# Nanobody variants against a RelE/ParE family toxin

The target is a type II toxin-antitoxin system RelE/ParE family toxin from Eggerthellaceae, or one domain of it: MGYTVNKSLRFECDYGDILAYLVDDLKSPRSALALINEMDRVIDFLETTPFANSVSTKPTLAKNEYREMTVKSYVVVYRVQESIVHLVRMFHQTQRYERFVMEWER

The starting nanobody is: QVQLVESGGGVVQPGRSLRLSCAASGFTVSSYNMGWYRQAPGKQRELVASILRVFSRTNYADSVKGRFTISRDNSKNTMYLQMNSLKPEDTAVYYCATNPPRGPDGPLYWGQGTQVTVSS

A model of the two together, with the target as the first chain:
């Protein structure tokens, strides 16, 4: 029995902005393609083992049962509800992304 | 000023096709990540399809894969959703949406919506 991975528009926009930064600002389409390949592997992994990553250790994220998975230099924030893995946001690992967590799903 | 206006909705029989348009103003459609949402009565909004600025990478909800195609035409500053093999469960108000201009987290911009009804 597997899980369905759902992506929010905010996640797609975070992901797209990161890809755009790699291509346009860093002039590295190779890095963008590498991130795409790794993200595809991570999504396949989440379809079978979404609980392998623990709930976040950041208090505001843990309170809402968000989980975190590192993908290259980035963090994918997700939550599991029943048989659906909801990809919520994607950030660079150095960002202070837990701010305004209650507004992430609006 | 960012504005999004959907059109192309209507009442159709199952198995037929519709093409939705999202005319944009205040920005260039190729410069933003964009998507189509839908909301059926009594349900929450659901992301149906998205197209990213970089590589024009597309993504689709499982329920529409192989039937719906998102695209955009920069010369008309318009995004499209081609909906083939329509089913009654596709009945919903369809909205186009885009992320805000570059900056801190801001709200998504939404159109007013266009009704699609699939019934015999």
């Amino acid at each position: 029995m597997g899980y369905t991975v759902n992506k929010s528009l905010r996640f797609e926009c975070d992901y797209g902005d990161i890809l755009a930064y790699l291509v346009d600002d860093l002039k590295s389409p190779r890095s963008a393609l590498a991130l795409i390949n790794e993200m595809d592997r991570v999504i396949d992994f989440l379809e079978t083992t979404p609980f392998a990553n623990s709930v976040s250790t950041k208090p505001t994220l843990a309170k809402n049962e968000y989980r975190e998975m590192t993908v290259k230099s980035y963090v994918v924030v997700y939550r599991v509800q029943e048989s659906i893995v909801h990809l919520v946001r994607m950030f660079h690992q150095t960002q202070r992304y837990e701010r305004f967590v209650m507004e992430w799903e609006r | 000023q960012v504005q999004l206006v959907e059109s192309g909705g209507g009442v159709v029989q199952p198995g037929r096709s519709l093409r939705l348009s999202c005319a944009a103003s205040g920005f260039t459609v190729s410069s933003y990540n964009m998507g189509w949402y839908r909301q059926a009565p009594g349900k929450q909004r659901e992301l149906v399809a998205s197209i990213l600025r970089v590589f024009s990478r597309t993504n689709y909800a499982d329920s529409v894969k192989g039937r719906f195609t998102i695209s955009r035409d920069n010369s008309k500053n318009t995004m499209y959703l081609q909906m083939n093999s329509l089913k009654p469960e596709d009945t919903a108000v369809y909205y186009c949406a885009t992320n805000p201009p570059r900056g801190p987290d801001g709200p998504l911009y939404w159109g007013q919506g266009t009704q699609v009804t699939v019934s015999s």

The site is largely helical. Target Leu9 and Cys13 meet the binder's framework, CDR1 and CDR3, while CDR2 covers a nonpolar patch including target Leu19, Ala20, Leu33 and Ile36. Acidic target residues, among them Glu12, Asp17, Asp24 and Asp40, offer polar partners.

Every structure and effect here is a prediction, with no binding measurement behind it. Numbering is sequential along each chain, without an antibody scheme. Each step makes swaps in the parent, the best binder so far.

## Step 1: tyrosine 32 to arginine, arginine 53 to serine, asparagine 99 to lysine

In the parent, CDR1's Tyr32 has no lasting contact, CDR2's Arg53 forms a salt bridge with target Asp24, and CDR3's Asn99 rests against target Cys13. The variant is predicted to bind far more weakly and is dropped. It has no reliable pose, and no single swap can be blamed.

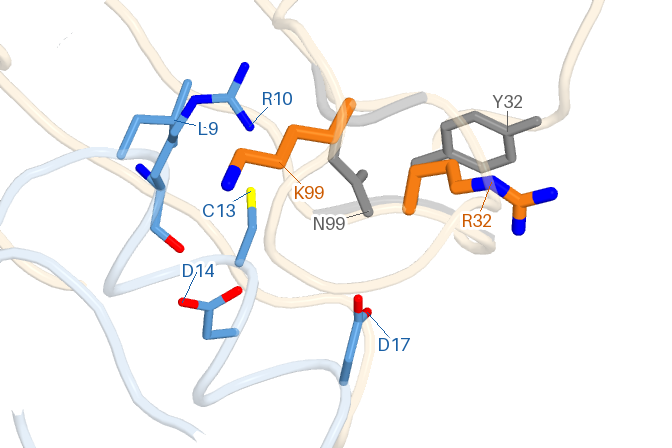
Lys99 and Arg32 (orange, old side chains gray) are overlaid on the parent's pose near target Leu9, Cys13 and Asp17 (blue). The close-ups each come from a single predicted structure, whose polar contacts are dashed; the text counts only contacts that most of the models share.

## Step 2: proline 107 to alanine

Pro107 in CDR3 only grazes target Arg10. Predicted binding is essentially unchanged, so the parent stays. Ala107 finds no regular partner. Binder Asn33 loses target Cys13 and Asp17, while binder Phe55 gains target Pro29 and binder Arg102 gains a backbone hydrogen bond with target Asp17. Binder Asp62 nears the like-charged target Glu47. These shifts may roughly cancel.

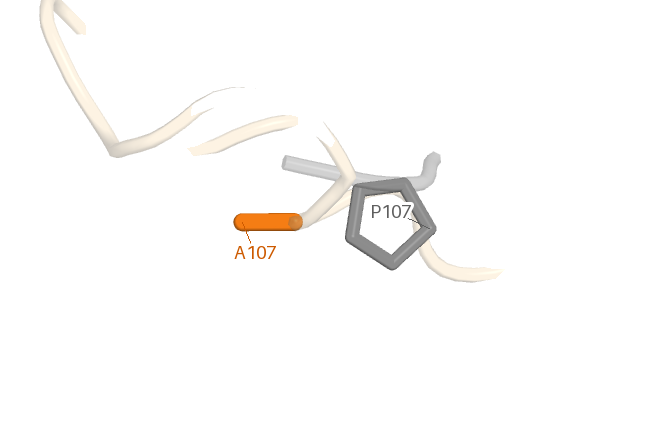
Proline 107 to alanine is shown with the old binder overlaid on the new pose.

## Step 3: leucine 52 to phenylalanine

Leu52 in CDR2 lies against target Glu12 and Gly16. The variant is predicted to bind far more tightly and becomes the parent.

Phe52 keeps those contacts and adds target Tyr15 and Leu19. Glycine leaves a hollow on a helix surface, and the broad ring probably fills it better than leucine. In the framework, Tyr37 now meets target Ser8, Gln44 hydrogen bonds to target His86, and Arg45 makes a backbone hydrogen bond with target Asn6. The gain comes despite binder Asn33 losing target Cys13 and Asp17.

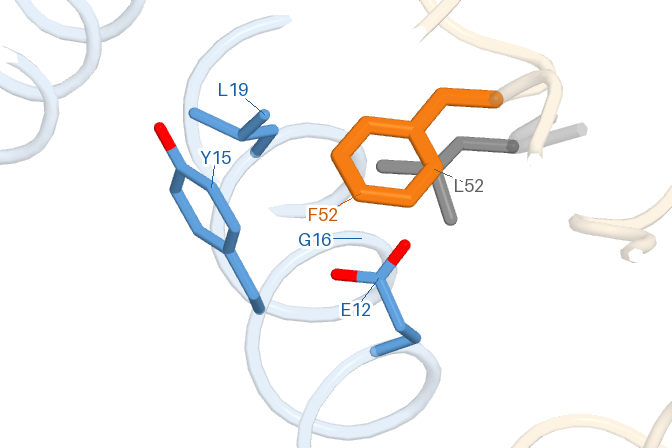
Leucine 52 to phenylalanine is shown with target Glu12, Tyr15, Gly16 and Leu19.

## Step 4: asparagine 33 to serine, asparagine 99 to aspartate, tyrosine 109 to arginine

CDR1's Asn33 now touches target Gly16. In CDR3, Asn99 meets target Cys13 and Tyr109 brushes target Leu9. Predicted binding is greatly reduced, and the parent stands. No dependable pose emerges. Asp99 may be repelled by this acidic helix, though its effect is not isolated.

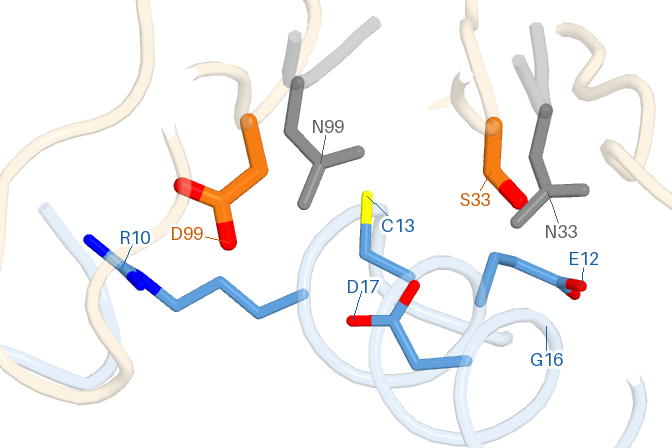
Binder Ser33 and Asp99 replace the asparagines near target Glu12, Cys13, Gly16 and Asp17.

## Step 5: valine 54 to methionine, arginine 57 to methionine, arginine 102 to leucine

In CDR2, Val54 nestles among target Leu19, Ala20 and Val23, while Arg57 touches target Ile36 and pairs with target Asp40. CDR3's Arg102 pairs with target Asp17. The variant is far inferior by the score and is discarded. Its placement is uncertain, but lost salt bridges and crowding at position 54 are both plausible causes.

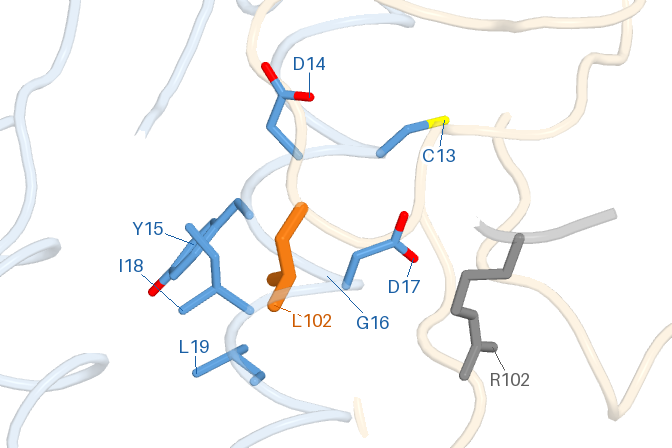
Arginine 102 to leucine is overlaid on the parent's pose beside target Cys13 through Leu19.

## Step 6: arginine 102 to histidine, glycine 106 to tyrosine, tyrosine 109 to isoleucine

Within CDR3, Arg102 forms a salt bridge with target Asp17, Gly106 makes a backbone hydrogen bond with target Arg10, and Tyr109 skims target Leu9. Predicted binding is reduced, so the parent remains. Tyr106 preserves the backbone bond, but His102 and Ile109 hold no lasting contact. The missing salt bridge is a likely cost.

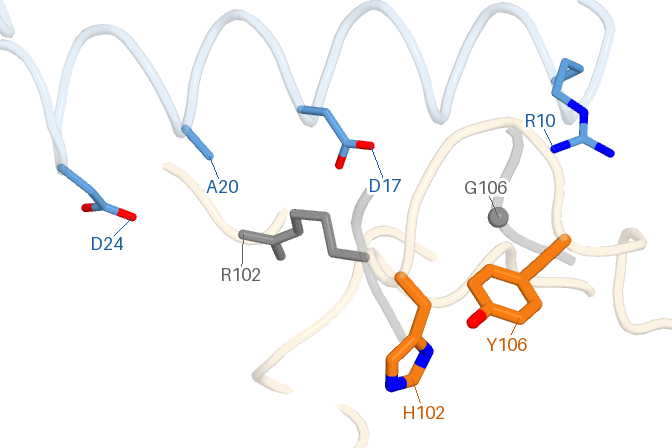
The swaps to His102 and Tyr106 appear with target Arg10, Asp17, Ala20 and Asp24.

## Step 7: arginine 53 to phenylalanine, arginine 57 to histidine, threonine 98 to methionine

The arginines pair with target Asp24 and Asp40 respectively, and CDR3's Thr98 lightly touches target Leu9. This variant is predicted to bind much more weakly and is set aside. Phe53 lies against target Ala20 and Asp24, and His57 against target Ile36, but the salt bridges vanish and Met98 has no stable partner. Binder Tyr37 and Gln44 also lose hydrogen bonds. Added CDR3 packing apparently cannot repay these polar losses.

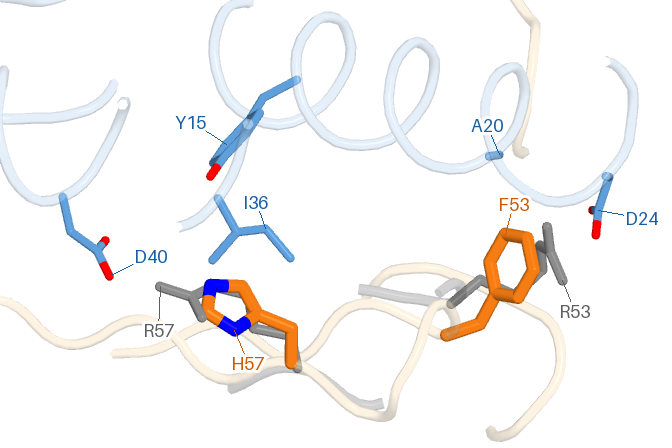
The swaps to Phe53 and His57 appear with target Ala20, Asp24, Ile36 and Asp40.

## Step 8: asparagine 99 to methionine

Binder Asn99 sits against target Cys13. This swap alone sharply reduces predicted binding and is not kept. With no trustworthy pose, one can only infer that a longer, nonpolar side chain fits poorly here.

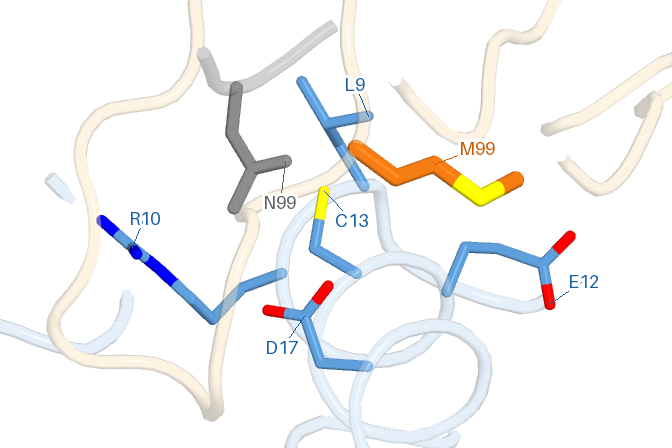
Asparagine 99 to methionine is overlaid on the parent's pose near target Leu9, Glu12 and Cys13.

## Step 9: valine 54 to methionine

Binder Val54 contacts target Leu19, Ala20 and Val23. The variant is far inferior by the score, so valine stays. The complex cannot be placed reliably. Since methionine is also nonpolar, shape is the likelier problem, and this swap could suffice to explain step 5.

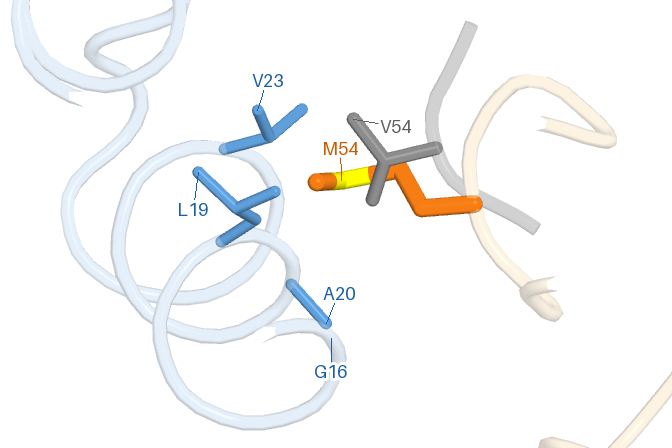
Valine 54 to methionine is shown with target Gly16, Leu19, Ala20 and Val23.

## Step 10: phenylalanine 52 to glutamate, aspartate 105 to asparagine, leucine 108 to asparagine

Binder Phe52 covers the helix around target Gly16. In CDR3, Asp105 pairs with target Arg89, and Leu108 leans on target Leu9 and Arg10. Predicted binding is greatly reduced, and the parent is retained. The pose is unresolved. Placing an acid beside target Glu12, giving up nonpolar packing and removing a salt bridge could all contribute.

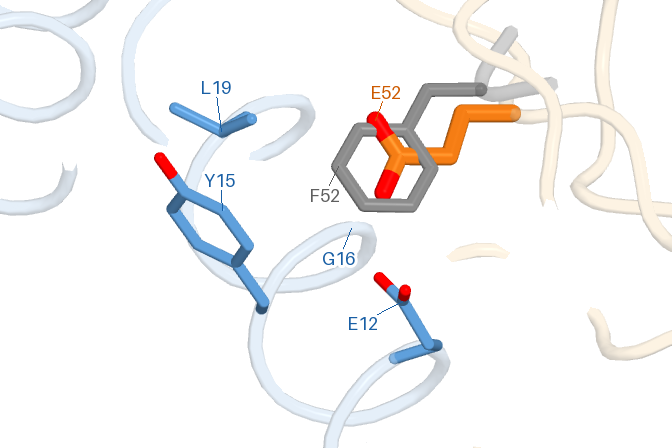
Phenylalanine 52 to glutamate is shown with target Glu12, Tyr15, Gly16 and Leu19.

## Step 11: threonine 98 to leucine

Binder Thr98 makes only glancing contact with target Leu9. The variant is predicted to bind far more weakly and is dropped. It has no credible pose, and so slight a contact does not explain the loss.

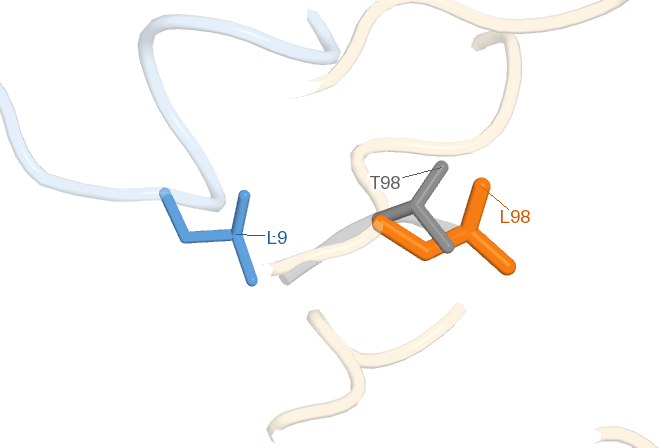
Threonine 98 to leucine is overlaid on the parent's pose near target Leu9.

## Step 12: arginine 57 to valine, asparagine 99 to tryptophan, leucine 108 to glycine

Binder Arg57 engages target Ile36 and Asp40, binder Asn99 meets target Cys13, and binder Leu108 covers target Leu9 and Arg10. The result is far inferior by the score and is not adopted. Trp99 spreads over target Leu9, Glu12 and Cys13, and binder Arg102 gains a salt bridge with target Asp25. However, Val57 scarcely reaches target Ile36, Gly108 loses contact, and binder Gln44 and Arg45 lose hydrogen bonds. The losses seem to outweigh the gains.

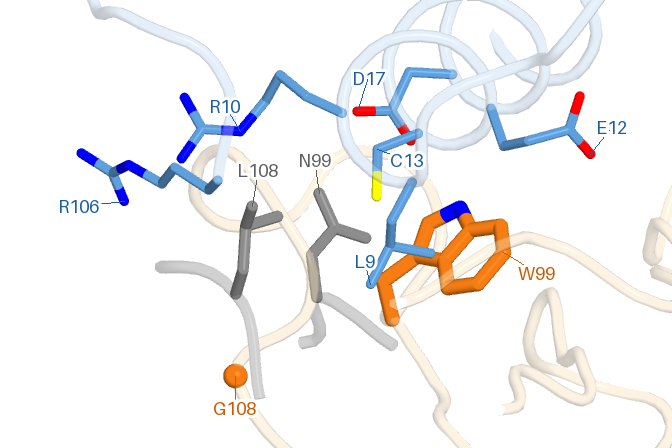
The swaps to Trp99 and Gly108 appear with target Leu9, Arg10, Glu12 and Cys13.

## Step 13: valine 54 to phenylalanine

Binder Val54 occupies the patch formed by target Leu19, Ala20 and Val23. Predicted binding is much reduced, leaving the parent in place. No convincing pose forms. As with methionine, the larger side chain probably lacks room.

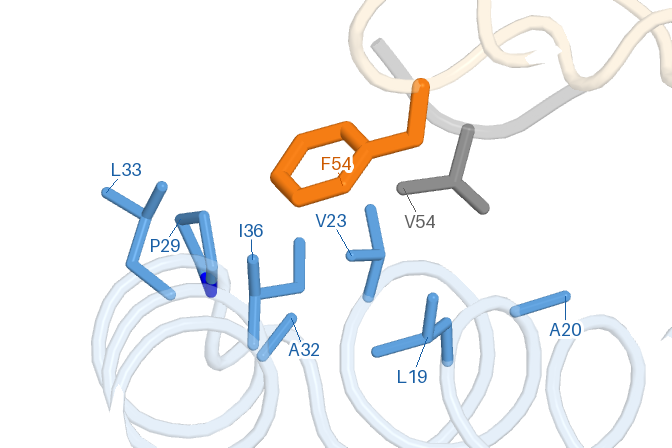
Valine 54 to phenylalanine is shown with target Leu19, Ala20, Val23 and Leu33.

## Step 14: threonine 98 to tyrosine

Binder Thr98 just reaches target Leu9. The variant is predicted to bind much more weakly and is discarded. Tyr98 makes no persistent contact, binder Asn33 leaves target Gly16, and binder Tyr37 and Gln44 lose hydrogen bonds to target Leu9 and His86. Given the leucine and methionine results, threonine may support the shape of CDR3's base in a way that bulkier residues cannot.

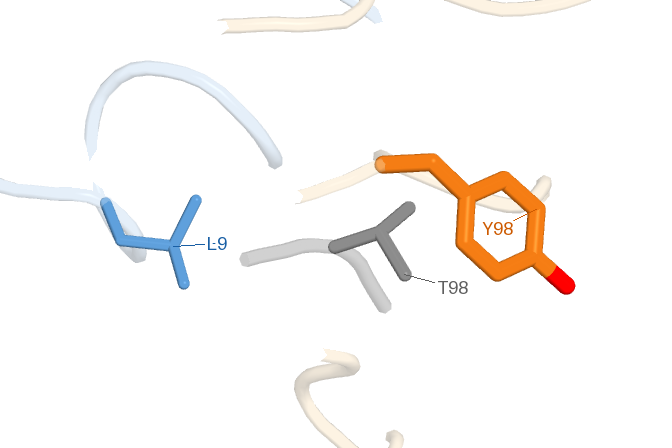
Threonine 98 to tyrosine is shown with target Leu9.

## Step 15: asparagine 33 to aspartate, serine 50 to alanine, glycine 103 to alanine

Binder Asn33 touches target Gly16, CDR2's Ser50 hydrogen bonds to target Glu12, and CDR3's Gly103 grazes target Asp17. Predicted binding is sharply reduced, so the parent stays. The pose is uncertain, but added negative charge near target Asp17 and the missing serine hydroxyl are reasonable suspects.

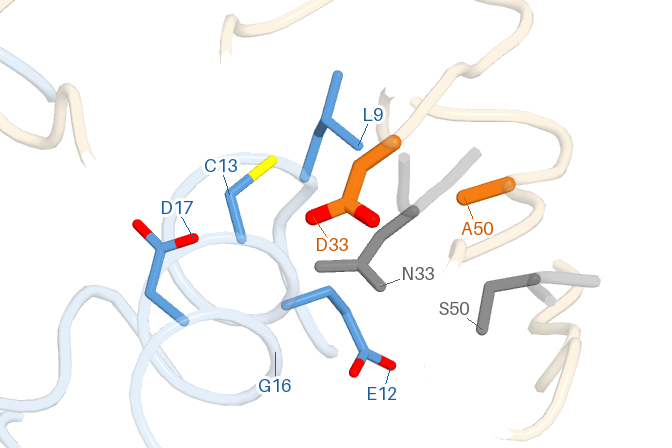
The swaps to Asp33 and Ala50 appear with target Glu12, Cys13, Gly16 and Asp17.

## Step 16: tyrosine 32 to arginine, arginine 53 to serine, asparagine 99 to lysine

The swaps of step 1 recur on the Phe52 parent, where Tyr32 has no regular partner, Arg53 pairs with target Asp24 and Asn99 meets target Cys13. The variant is far inferior by the score and is dropped. Again there is no reliable pose. Step 8 suggests that a long side chain at position 99 contributes.

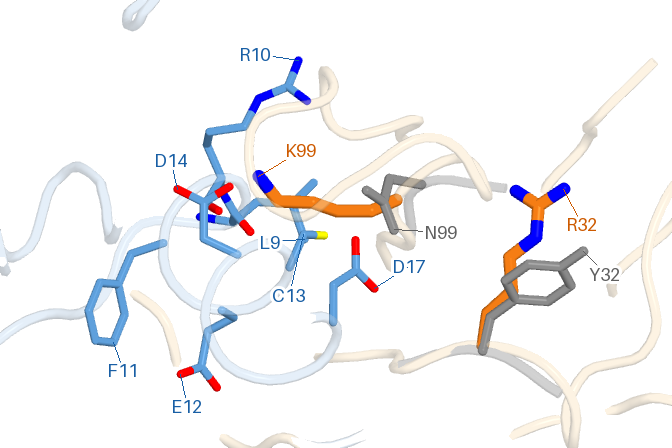
The swaps to Lys99 and Arg32 are overlaid on the parent's pose near target Arg10, Cys13 and Asp17.

## Step 17: arginine 57 to phenylalanine, arginine 102 to tyrosine, glycine 106 to glutamate

The arginines form salt bridges with target Asp40 and Asp17 respectively, and binder Gly106 has a backbone bond with target Arg10. The variant is predicted to bind far more weakly and is not kept. Phe57 still touches target Ile36 and Glu106 retains the backbone bond, but Tyr102 disengages. Losing the arginine bridges, plus that between binder Asp105 and target Arg89, probably accounts for the decline.

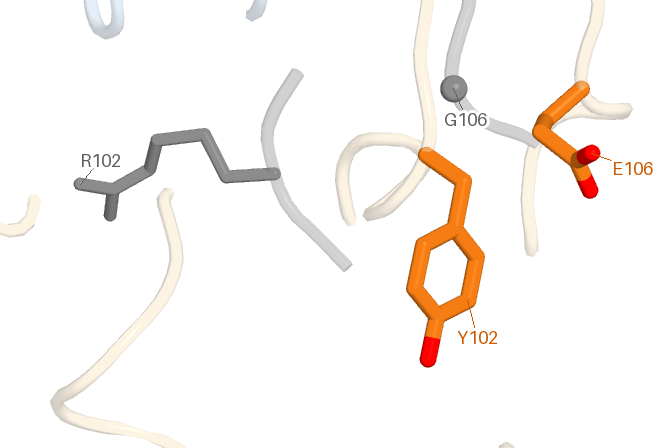
The swaps to Tyr102 and Glu106 are shown with the old binder overlaid on the new pose.

## Step 18: arginine 53 to threonine, proline 101 to arginine, tyrosine 109 to serine

Binder Arg53 pairs with target Asp24. In CDR3, Pro101 has no lasting contact and Tyr109 brushes target Leu9. Predicted binding is improved, and this variant becomes the parent. Thr53 only skims target Ala20, Arg101 and Ser109 have no consistent partners, and binder Asn33 regains its hydrogen bond to target Asp17. The bridge to target Asp24 is thus dispensable in this combination. The contacts explain little of the gain, and no single swap can take the credit.

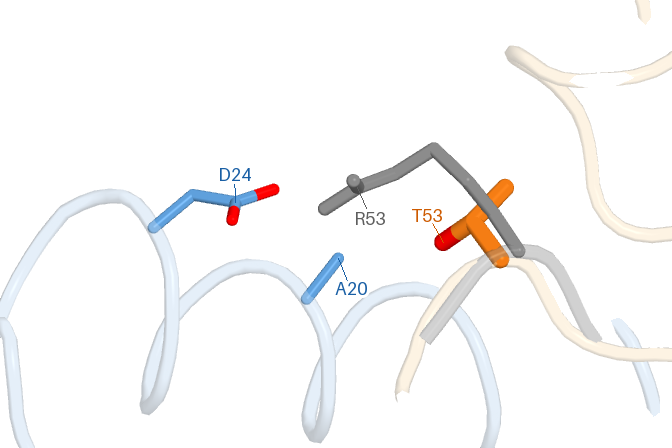
Arginine 53 to threonine is shown with target Ala20 and Asp24.

## The resulting design and what the target wants

The best design overall is: QVQLVESGGGVVQPGRSLRLSCAASGFTVSSYNMGWYRQAPGKQRELVASIFTVFSRTNYADSVKGRFTISRDNSKNTMYLQMNSLKPEDTAVYYCATNPRRGPDGPLSWGQGTQVTVSS

It carries Phe52, Thr53, Arg101 and Ser109 and is predicted to bind far more tightly than the start, with moderate confidence in the modelled interface.

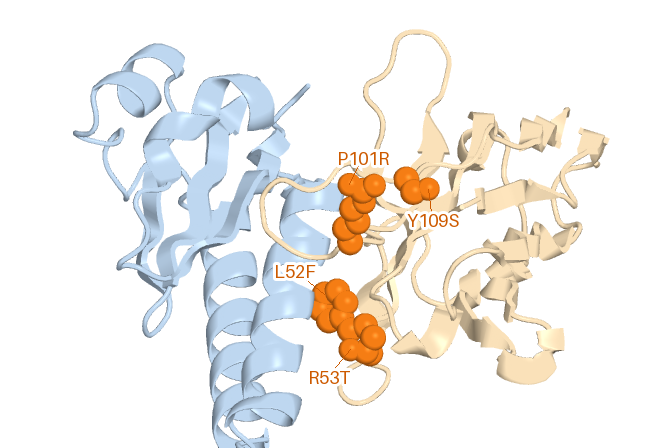
The whole complex shows the target in pale blue and the binder in pale orange, with side chains changed from the start as orange spheres.

The predictions favor a fitted nonpolar surface on CDR2: an aromatic ring at position 52 over target Gly16, a compact valine at 54 against target Leu19, Ala20 and Val23, and Phe55, never varied, toward target Leu33 and Ile36. Binder Tyr37, Leu108 and Trp110 gather around target Leu9. Single swaps also support keeping the binder's small, polar Thr98 and Asn99.

Combined swaps give more tentative support to binder Arg57 opposite target Asp40, binder Ser50 opposite target Glu12, and binder Asn33 and Arg102 near target Asp17. The predictions disfavor extra bulk at binder positions 54, 98 and 99, new acids facing the acidic helix, and added packing that comes at the expense of the framework's hydrogen bonds.